Engineer: The target is a DUF2147 domain-containing protein from Coxiella.

Target sequence: MIYANGLTVIGDWQTIDHQTNQPSSVIHIWKWKGRFYGKVAKIFTENGHQVTDRCWSCKGKLRGKRILGMTILADFVAANSSEYTNGRILDPTSGEIYHCRMTLIDGGRQLNVRGYIGLPLIGRSDVWRRLHP

Starting minibinder: MKQIFFFETSDGKLWSAAAPASDDPRDVLRAIRDALRRHFGPDIRMRLLRIVKVPEDIEADSLVYVNGRPRLLGPSEAEDEEFLRRLAR

Here is the predicted structure of the unmutated complex.
Amino acid sequence: MIYANGLTVIGDWQTIDHQTNQPSSVIHIWKWKGRFYGKVAKIFTENGHQVTDRCWSCKGKLRGKRILGMTILADFVAANSSEYTNGRILDPTSGEIYHCRMTLIDGGRQLNVRGYIGLPLIGRSDVWRRLHP
Amino acid sequence: MKQIFFFETSDGKLWSAAAPASDDPRDVLRAIRDALRRHFGPDIRMRLLRIVKVPEDIEADSLVYVNGRPRLLGPSEAEDEEFLRRLAR
Repeated sequence: MIYANGLTVIGDWQTIDHQTNQPSSVIHIWKWKGRFYGKVAKIFTENGHQVTDRCWSCKGKLRGKRILGMTILADFVAANSSEYTNGRILDPTSGEIYHCRMTLIDGGRQLNVRGYIGLPLIGRSDVWRRLHP
Repeated sequence: MKQIFFFETSDGKLWSAAAPASDDPRDVLRAIRDALRRHFGPDIRMRLLRIVKVPEDIEADSLVYVNGRPRLLGPSEAEDEEFLRRLAR
């Protein structure tokens, strides 16, 4: 398989609730000064699961800030054409920040986002779906 | 072969971790609990859900735990179930 059109992680990504298989948010990913970042661009409030509007569990200045527009992905670098490493993800429901790796899969139509703690032994993965390839 | 541990922490989140199949699962679980306590503090609890043996080339980040079953990311659901069924033999 060839990655069509040289797709990168840049773009809009729909997060999917594993239990309902319904959209829960849209994350916009962009590149700035050689690194990749992502923010919550949209929240779906009627599609199966309640999504909180503010990060009450966040620490410091983020406590109580609106989740819509919040940068939750930061400092990723491209390790190769499909792997983005060295980044961090903020989970706005728990306020936790994890080390994070992102992998383009399914020809760039999906993104595996794995957050982990400590050395890369323990983690969780979510699959996001690209909007408007 | 390697072992993939699927577990749930007391905050309701699902996790996975990998270790060589030759490692004693009790030692791996102790290491997982220690890492969780180091990251989240001493009050975090974990519940083991399943250990799955997989070929060496399968990474923990290619498996997720959905509806009580591990799933392989990327392939179709039917291919995921057949692949995992073969491994469970």

Analyst: All structures and outcomes here are a model's predictions, plausible but not verified by measurement.

Engineer: The first candidate makes the binder mutations L36K and D61E. Leu36, in helix 1, grazes target Ile117. Loop residue Asp61 forms a salt bridge with target Arg101, rests against Arg114, and hydrogen-bonds through its backbone to Asn112 and Ser125. What happens?

Analyst: The modelled interface deteriorates, and the binder cannot be placed reliably. Lysine's charge may suit a hydrophobic neighborhood poorly, or glutamate may be too long, but the effects cannot be separated.

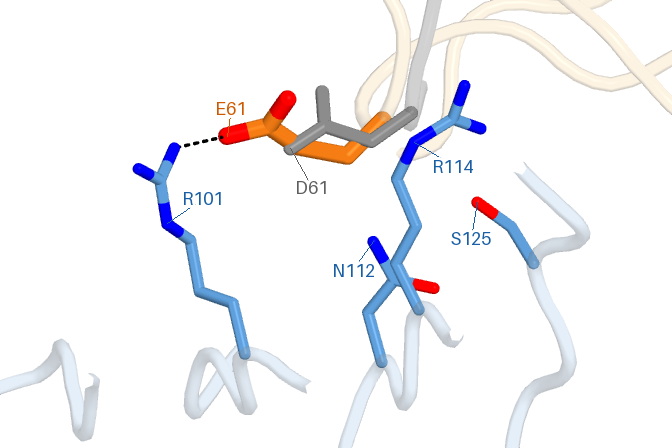
D61E near target Arg101, Asn112, Arg114 and Ser125, with the old side chain gray, the new one orange and target residues blue. Only one of the repeated predictions is pictured each time, with dashes for its possible hydrogen bonds; the description keeps to bonds found in a majority of the models.

Engineer: What about I32V and F40L, both in helix 1? Ile32 touches target Ile122, and Phe40 lies against Glu96 and Tyr98.

Analyst: Predicted binding is about the same, so the starting design remains the incumbent. Val32 still reaches Ile122, while Leu40 has no lasting contact. Binder Phe7 and Val64 lose their contacts, but a new backbone hydrogen bond between binder Ala18 and target Leu121 may compensate.

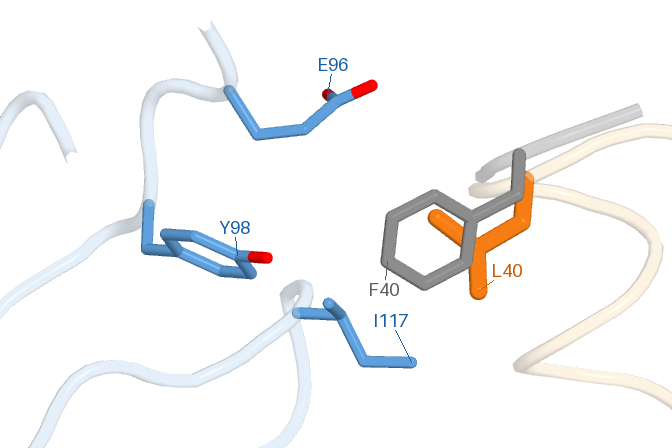
F40L beside target Glu96, Tyr98 and Ile117.

Engineer: Next, D61R replaces the partner of target Arg101, and L73I changes a loop residue touching target Val127.

Analyst: Expected affinity hardly moves, and neither mutation is kept. Arg61 sits near the like charge of Arg101, but forms a salt bridge with target Glu83 and retains the backbone hydrogen bonds, which may explain the tolerance. Ile73 still meets Val127.

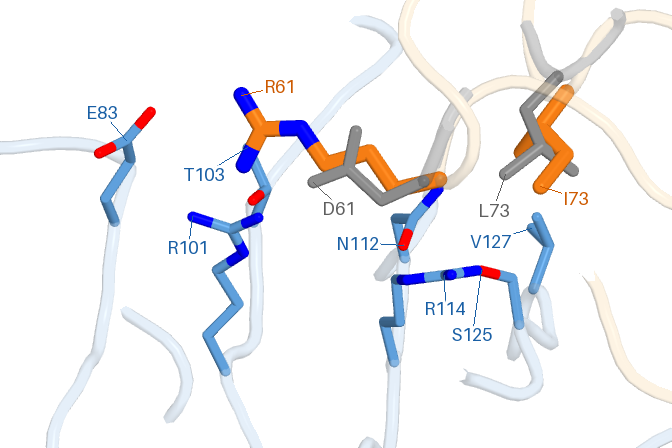
D61R and L73I with target Glu83, Arg101, Arg114 and Val127.

Engineer: How do F7Y, L36F and L73F fare? Phe7, on strand 1, touches target Ile122, Leu36 brushes Ile117, and Leu73 meets Val127.

Analyst: The modelled interface is essentially no better or worse, so the incumbent stays. Phe36 rests on target Ile117 and Ile122, and Phe73 spans Ser125, Asp126 and Val127, while Tyr7 loses hold of Ile122. Gains and losses may cancel.

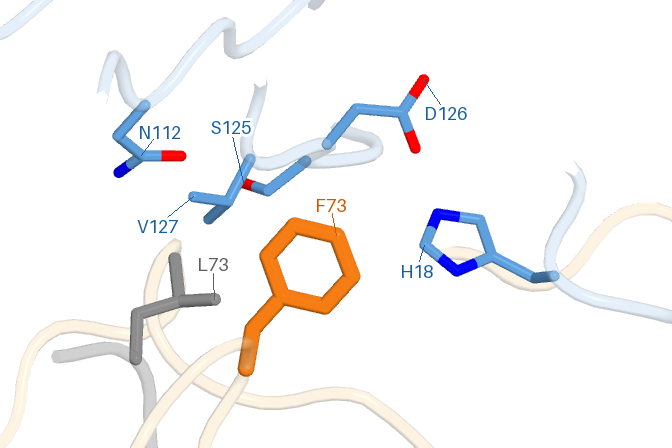
L73F beside target Ser125, Asp126 and Val127.

Engineer: And W15L alone? Trp15, on strand 2, nestles against target Tyr98, Ile117, Ile122, Gly123 and Arg124.

Analyst: That is predicted to impair binding, and no dependable bound arrangement emerges. Leucine probably cannot cover the surface that the broad indole ring does.

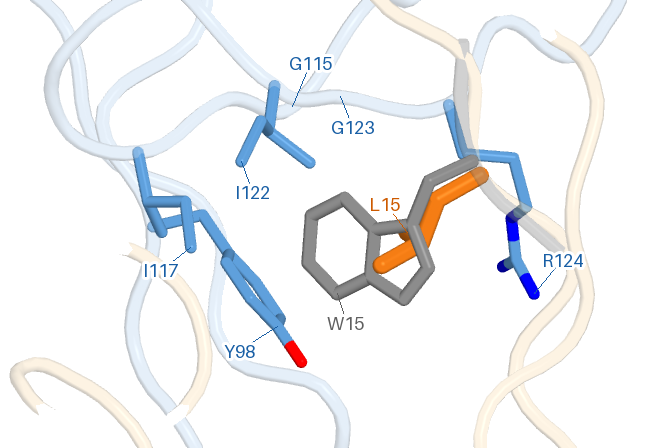
W15L amid target Tyr98, Ile117, Ile122 and Arg124.

Engineer: Its neighbor gets S16N. Ser16 pairs backbone to backbone with target Gly123, and bonds to Arg114 through both backbone and side chain.

Analyst: Predicted binding is much stronger, and this candidate becomes the incumbent. Asn16 keeps those hydrogen bonds, and binder Asp61 gains a salt bridge with Arg114. Binder Leu73 also reaches target Ser125, though Val64 leaves it and Phe40 leaves Tyr98. The longer amide may hold Arg114 where Asp61 can pair with it.

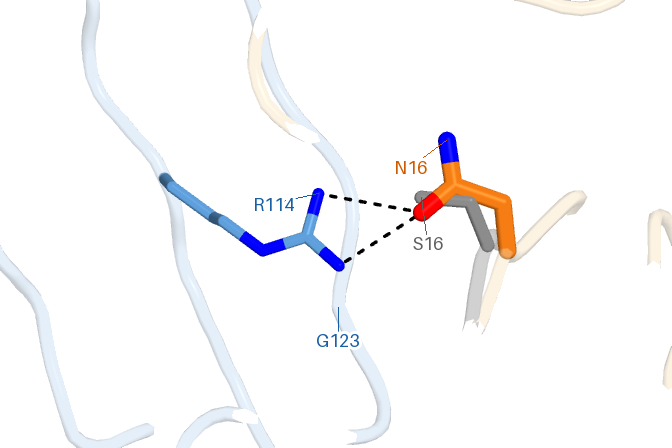
S16N with target Arg114 and Gly123.

Engineer: On that background come A35G, V66E and L73I. Ala35, in helix 1, skims target Ile117 and Ile122. Val66, on strand 4, has no steady partner, and Leu73 touches Ser125 and Val127.

Analyst: The modelled interface improves, and all three carry forward. Gly35 lightly touches target Ile117, Leu119 and Pro120, Glu66 grazes His18, and Ile73 contacts Asn112 and Val127. Binder Ala31 meets target Pro120, Arg38 bonds to the Leu119 backbone, and Phe40 regains Tyr98, while Asn16 loses its backbone bond to Arg114. Glycine may let the helix settle closer, but no single mutation can be credited.

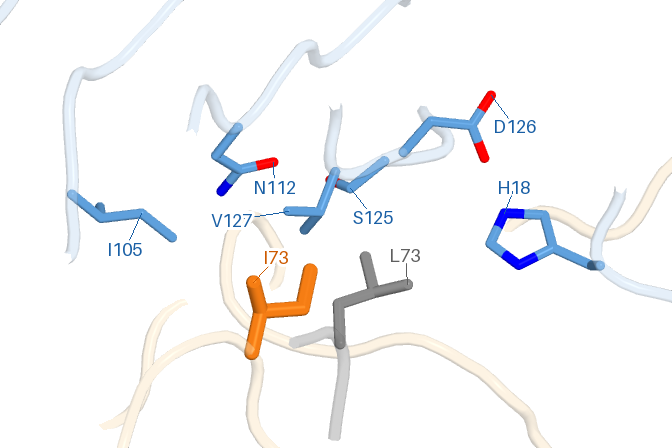
L73I near target Asn112, Ser125 and Val127.

Engineer: What of N16H, L36I and A60L? Asn16 bonds to target Arg114 and Gly123, Leu36 now touches Ile122, and the backbone of loop residue Ala60 bonds to Arg114.

Analyst: These are expected to reduce affinity sharply, and the binder's position becomes uncertain. Bulkier residues at 16 and 60 could crowd Arg114, though Ile36 may also contribute.

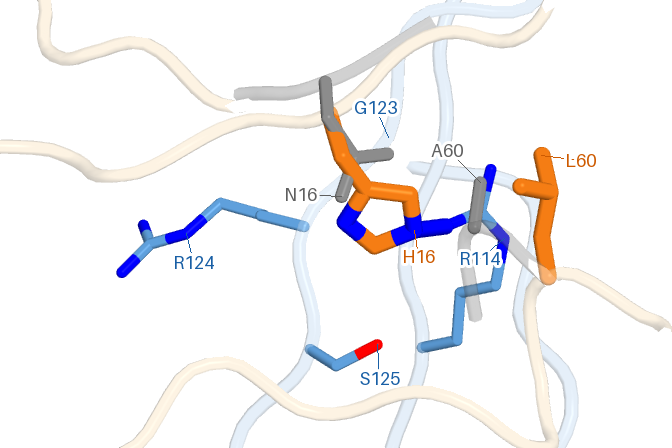
N16H and A60L around target Arg114, Gly123, Arg124 and Ser125.

Engineer: Another candidate has P75A in a loop and D80Q in helix 2. Neither original residue has a steady target contact.

Analyst: The pair is predicted to improve binding, giving a new incumbent. Ala75 and Gln80 have no steady partners either, so contacts do not explain the gain.

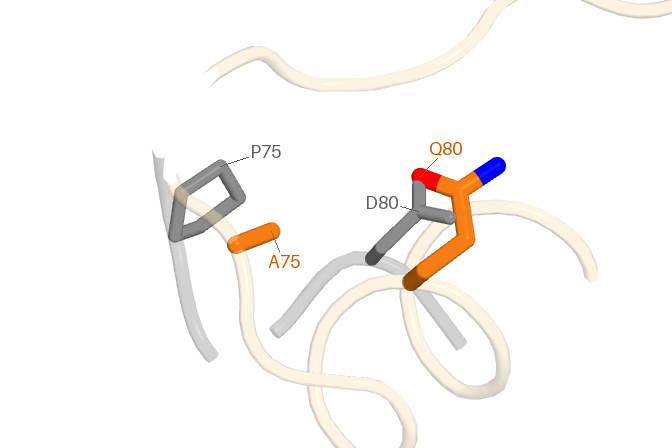
P75A and D80Q, with no target residue close enough to draw.

Engineer: How about N16T alone, replacing the asparagine bonded to target Arg114 and Gly123?

Analyst: The modelled interface deteriorates greatly. Thr16 keeps those bonds and restores the backbone bond to Arg114, yet binder Asp61 loses its salt bridge with that arginine. Serine lacked this bridge too, suggesting that a short hydroxyl side chain positions Arg114 less well than asparagine.

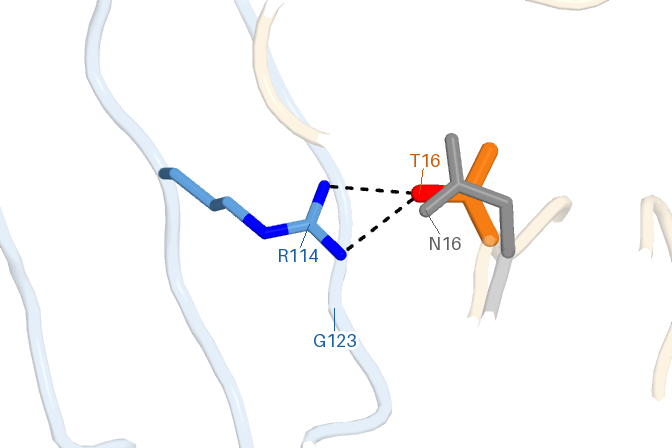
N16T with target Arg114 and Gly123.

Engineer: Now L14Q, F40R and A60Y. The backbones of Leu14, on strand 2, and Ala60 bond to target Arg124 and Arg114 respectively, while Phe40 touches Glu96 and Tyr98.

Analyst: Predicted binding is far weaker. Gln14 keeps its bond, but Arg40 contacts only Glu96. Tyr60 leans on target Arg114 and Leu121 and bonds to the Leu121 backbone. The Asp61 bridge to Arg114 disappears, as do the contacts of binder Val64 with Ser125 and Ile73 with Val127. Tyrosine may disturb the loop, although it is not tested alone.

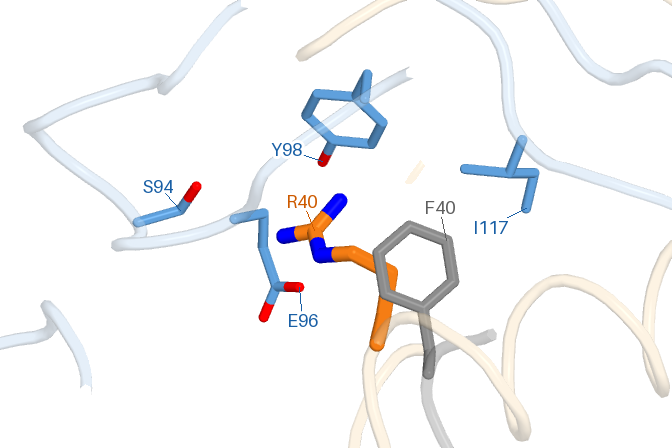
F40R near target Ser94, Glu96, Tyr98 and Ile117.

Engineer: What do A17G, S62D and I73L do? Ala17, on strand 2, touches target Ile122, loop residue Ser62 brushes Asn112, and Ile73 meets Asn112 and Val127.

Analyst: They are expected to reduce affinity. Gly17 merely grazes target Leu121, Asp62 has no lasting partner, and Leu73 keeps only Val127. Binder Asn16 regains its backbone bond to Arg114, but Leu36 loses Ile122. Thinner hydrophobic cover over Ile122 is one plausible cause.

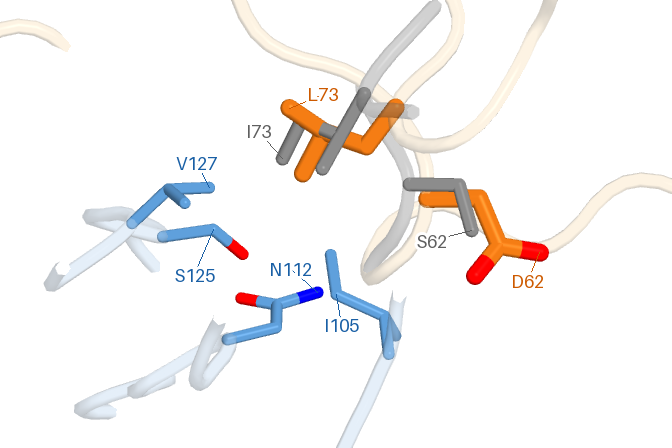
I73L and S62D near target Ile105, Asn112, Ser125 and Val127.

Engineer: Consider A31G, G35E and V64T. In the incumbent, Ala31 has no steady contact, Gly35 skims target Ile117 and Ile122, and Val64, on strand 4, rests on Ser125.

Analyst: Here the modelled interface deteriorates. Gly31 stays unpartnered, Glu35 presses on target Gly118 and Ile122, and Thr64 only brushes Ser125. Binder Leu36 again loses Ile122, so glutamate may be pushing the helix away, though the other mutations could matter.

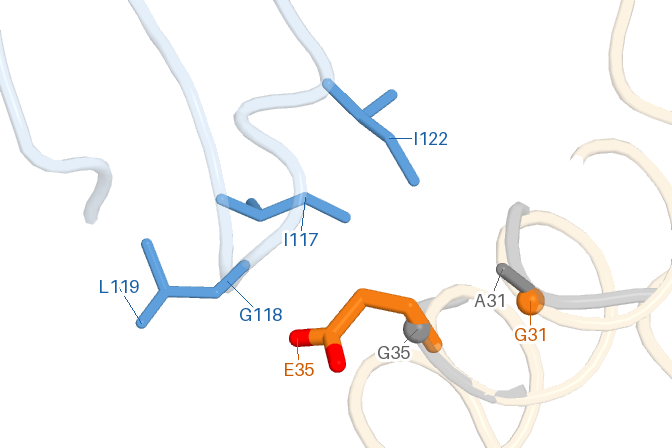
G35E and A31G beside target Ile117, Gly118, Leu119 and Ile122.

Engineer: G35A and E66V restore two starting residues. Gly35 lies lightly against target Ile117 and Ile122, and Glu66 now has no steady partner. What follows?

Analyst: Weaker binding is predicted. Ala35 grazes target Leu119 and Ile122, and Val66 has no lasting contact. This suggests that Gly35, Glu66 or both helped earlier, though the contacts offer little explanation.

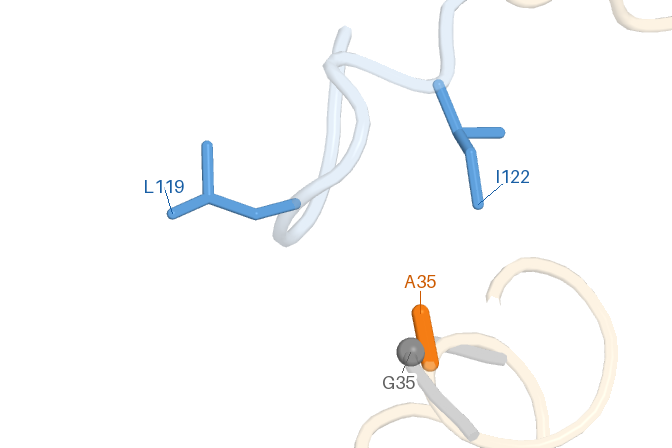
G35A near target Leu119 and Ile122.

Engineer: And D61V, L63V and V64I? Asp61 bridges target Arg101 and Arg114, with backbone bonds to Asn112 and Ser125. On strand 4, Leu63 has no steady contact and Val64 touches Ser125.

Analyst: The combination is predicted to impair binding severely. Val61 only rests against Arg114, with its salt bridges and hydrogen bonds gone. Val63 stays unpartnered, and Ile64 scarcely reaches Ser125. Binder Ala60 loses its bond to Arg114, and His39 and Phe40 leave target Tyr98. The dismantled polar network is the likeliest cause.

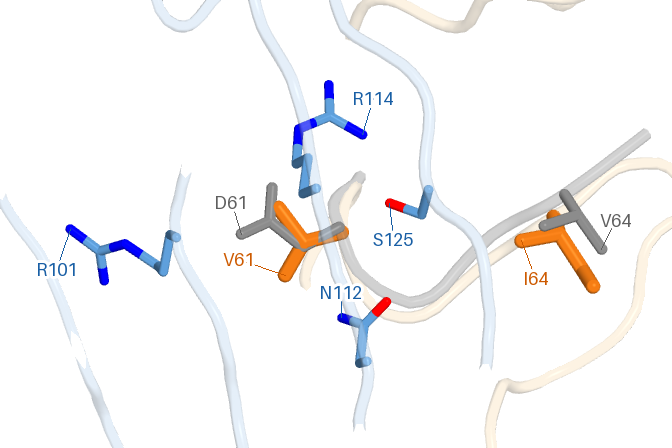
D61V and V64I with target Arg101, Asn112, Arg114 and Ser125.

Engineer: What about L14E and D61P? Leu14 has its backbone bond to target Arg124, and Asp61 its network with Arg101, Arg114, Asn112 and Ser125.

Analyst: Expected affinity falls steeply. Glu14 only grazes Arg124, and Pro61 just leans on Arg114. Binder Ala60 loses its bond and Phe40 its contacts, although Trp15 gains target Ile117 and Asn16 a backbone bond to Arg114. Proline has neither a charge nor a backbone NH, so it probably cannot sustain the network, and Glu14 may add to the loss.

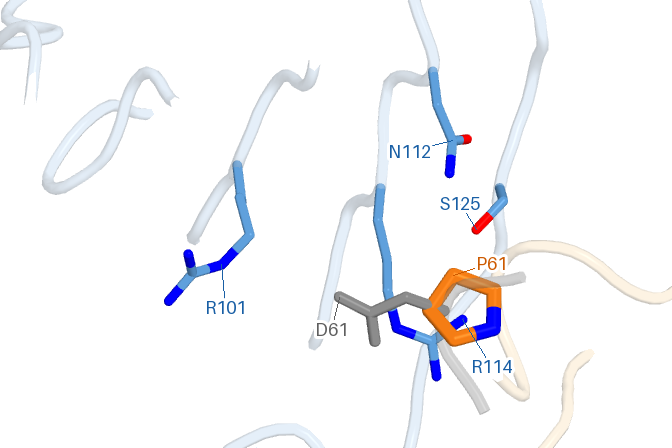
D61P with target Arg101, Asn112, Arg114 and Ser125.

Engineer: Which design comes out best overall?

Analyst: The incumbent carrying S16N, A35G, V66E, L73I, P75A and D80Q. Its interface is modelled with confidence, and its predicted binding is much stronger than the starting design's.

Final sequence: MKQIFFFETSDGKLWNAAAPASDDPRDVLRAIRDGLRRHFGPDIRMRLLRIVKVPEDIEADSLVYENGRPRLIGASEAEQEEFLRRLAR

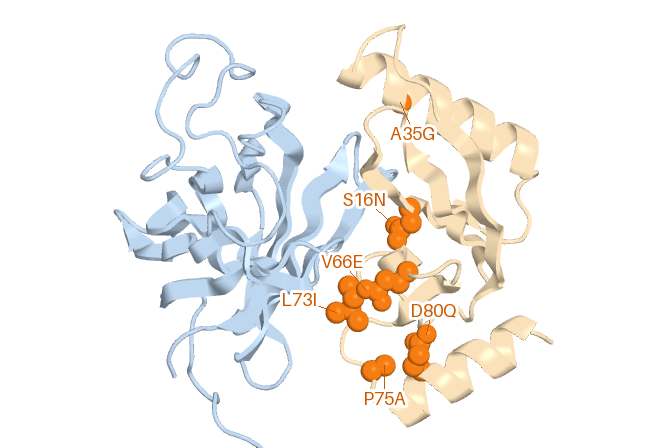
The final complex, with the target pale blue, the binder pale orange and side chains that differ from the start as orange spheres.

Engineer: So what does this target want from a binder?

Analyst: The predictions favor a binder strand paired with target Gly123, carrying a large aromatic, Trp15, against Tyr98, Ile122 and Arg124. Alongside it, binder Lys13 forms a salt bridge with target Asp91, and the Leu14 backbone bonds to Arg124. Around target Arg114 they favor an amide at binder position 16, a small residue at 60 and aspartate at 61. Arginine at 61, which keeps the backbone bonds, is tolerated before Asn16 arrives.

Hydrophobic binder residues Phe7, Ala17, Ile32 and Leu36 cover target Ile122, His39 and Phe40 meet Tyr98, and Val64 and Ile73 touch Ser125 and Val127. Gly35 with Glu66, and Ala75 with Gln80, are favored as pairs, for less clear reasons.

The clearest things to avoid are leucine at 15 and threonine at 16. On evidence from combined mutations only, the predictions also disfavor lysine at 36, bulk at 60, and valine or proline at 61.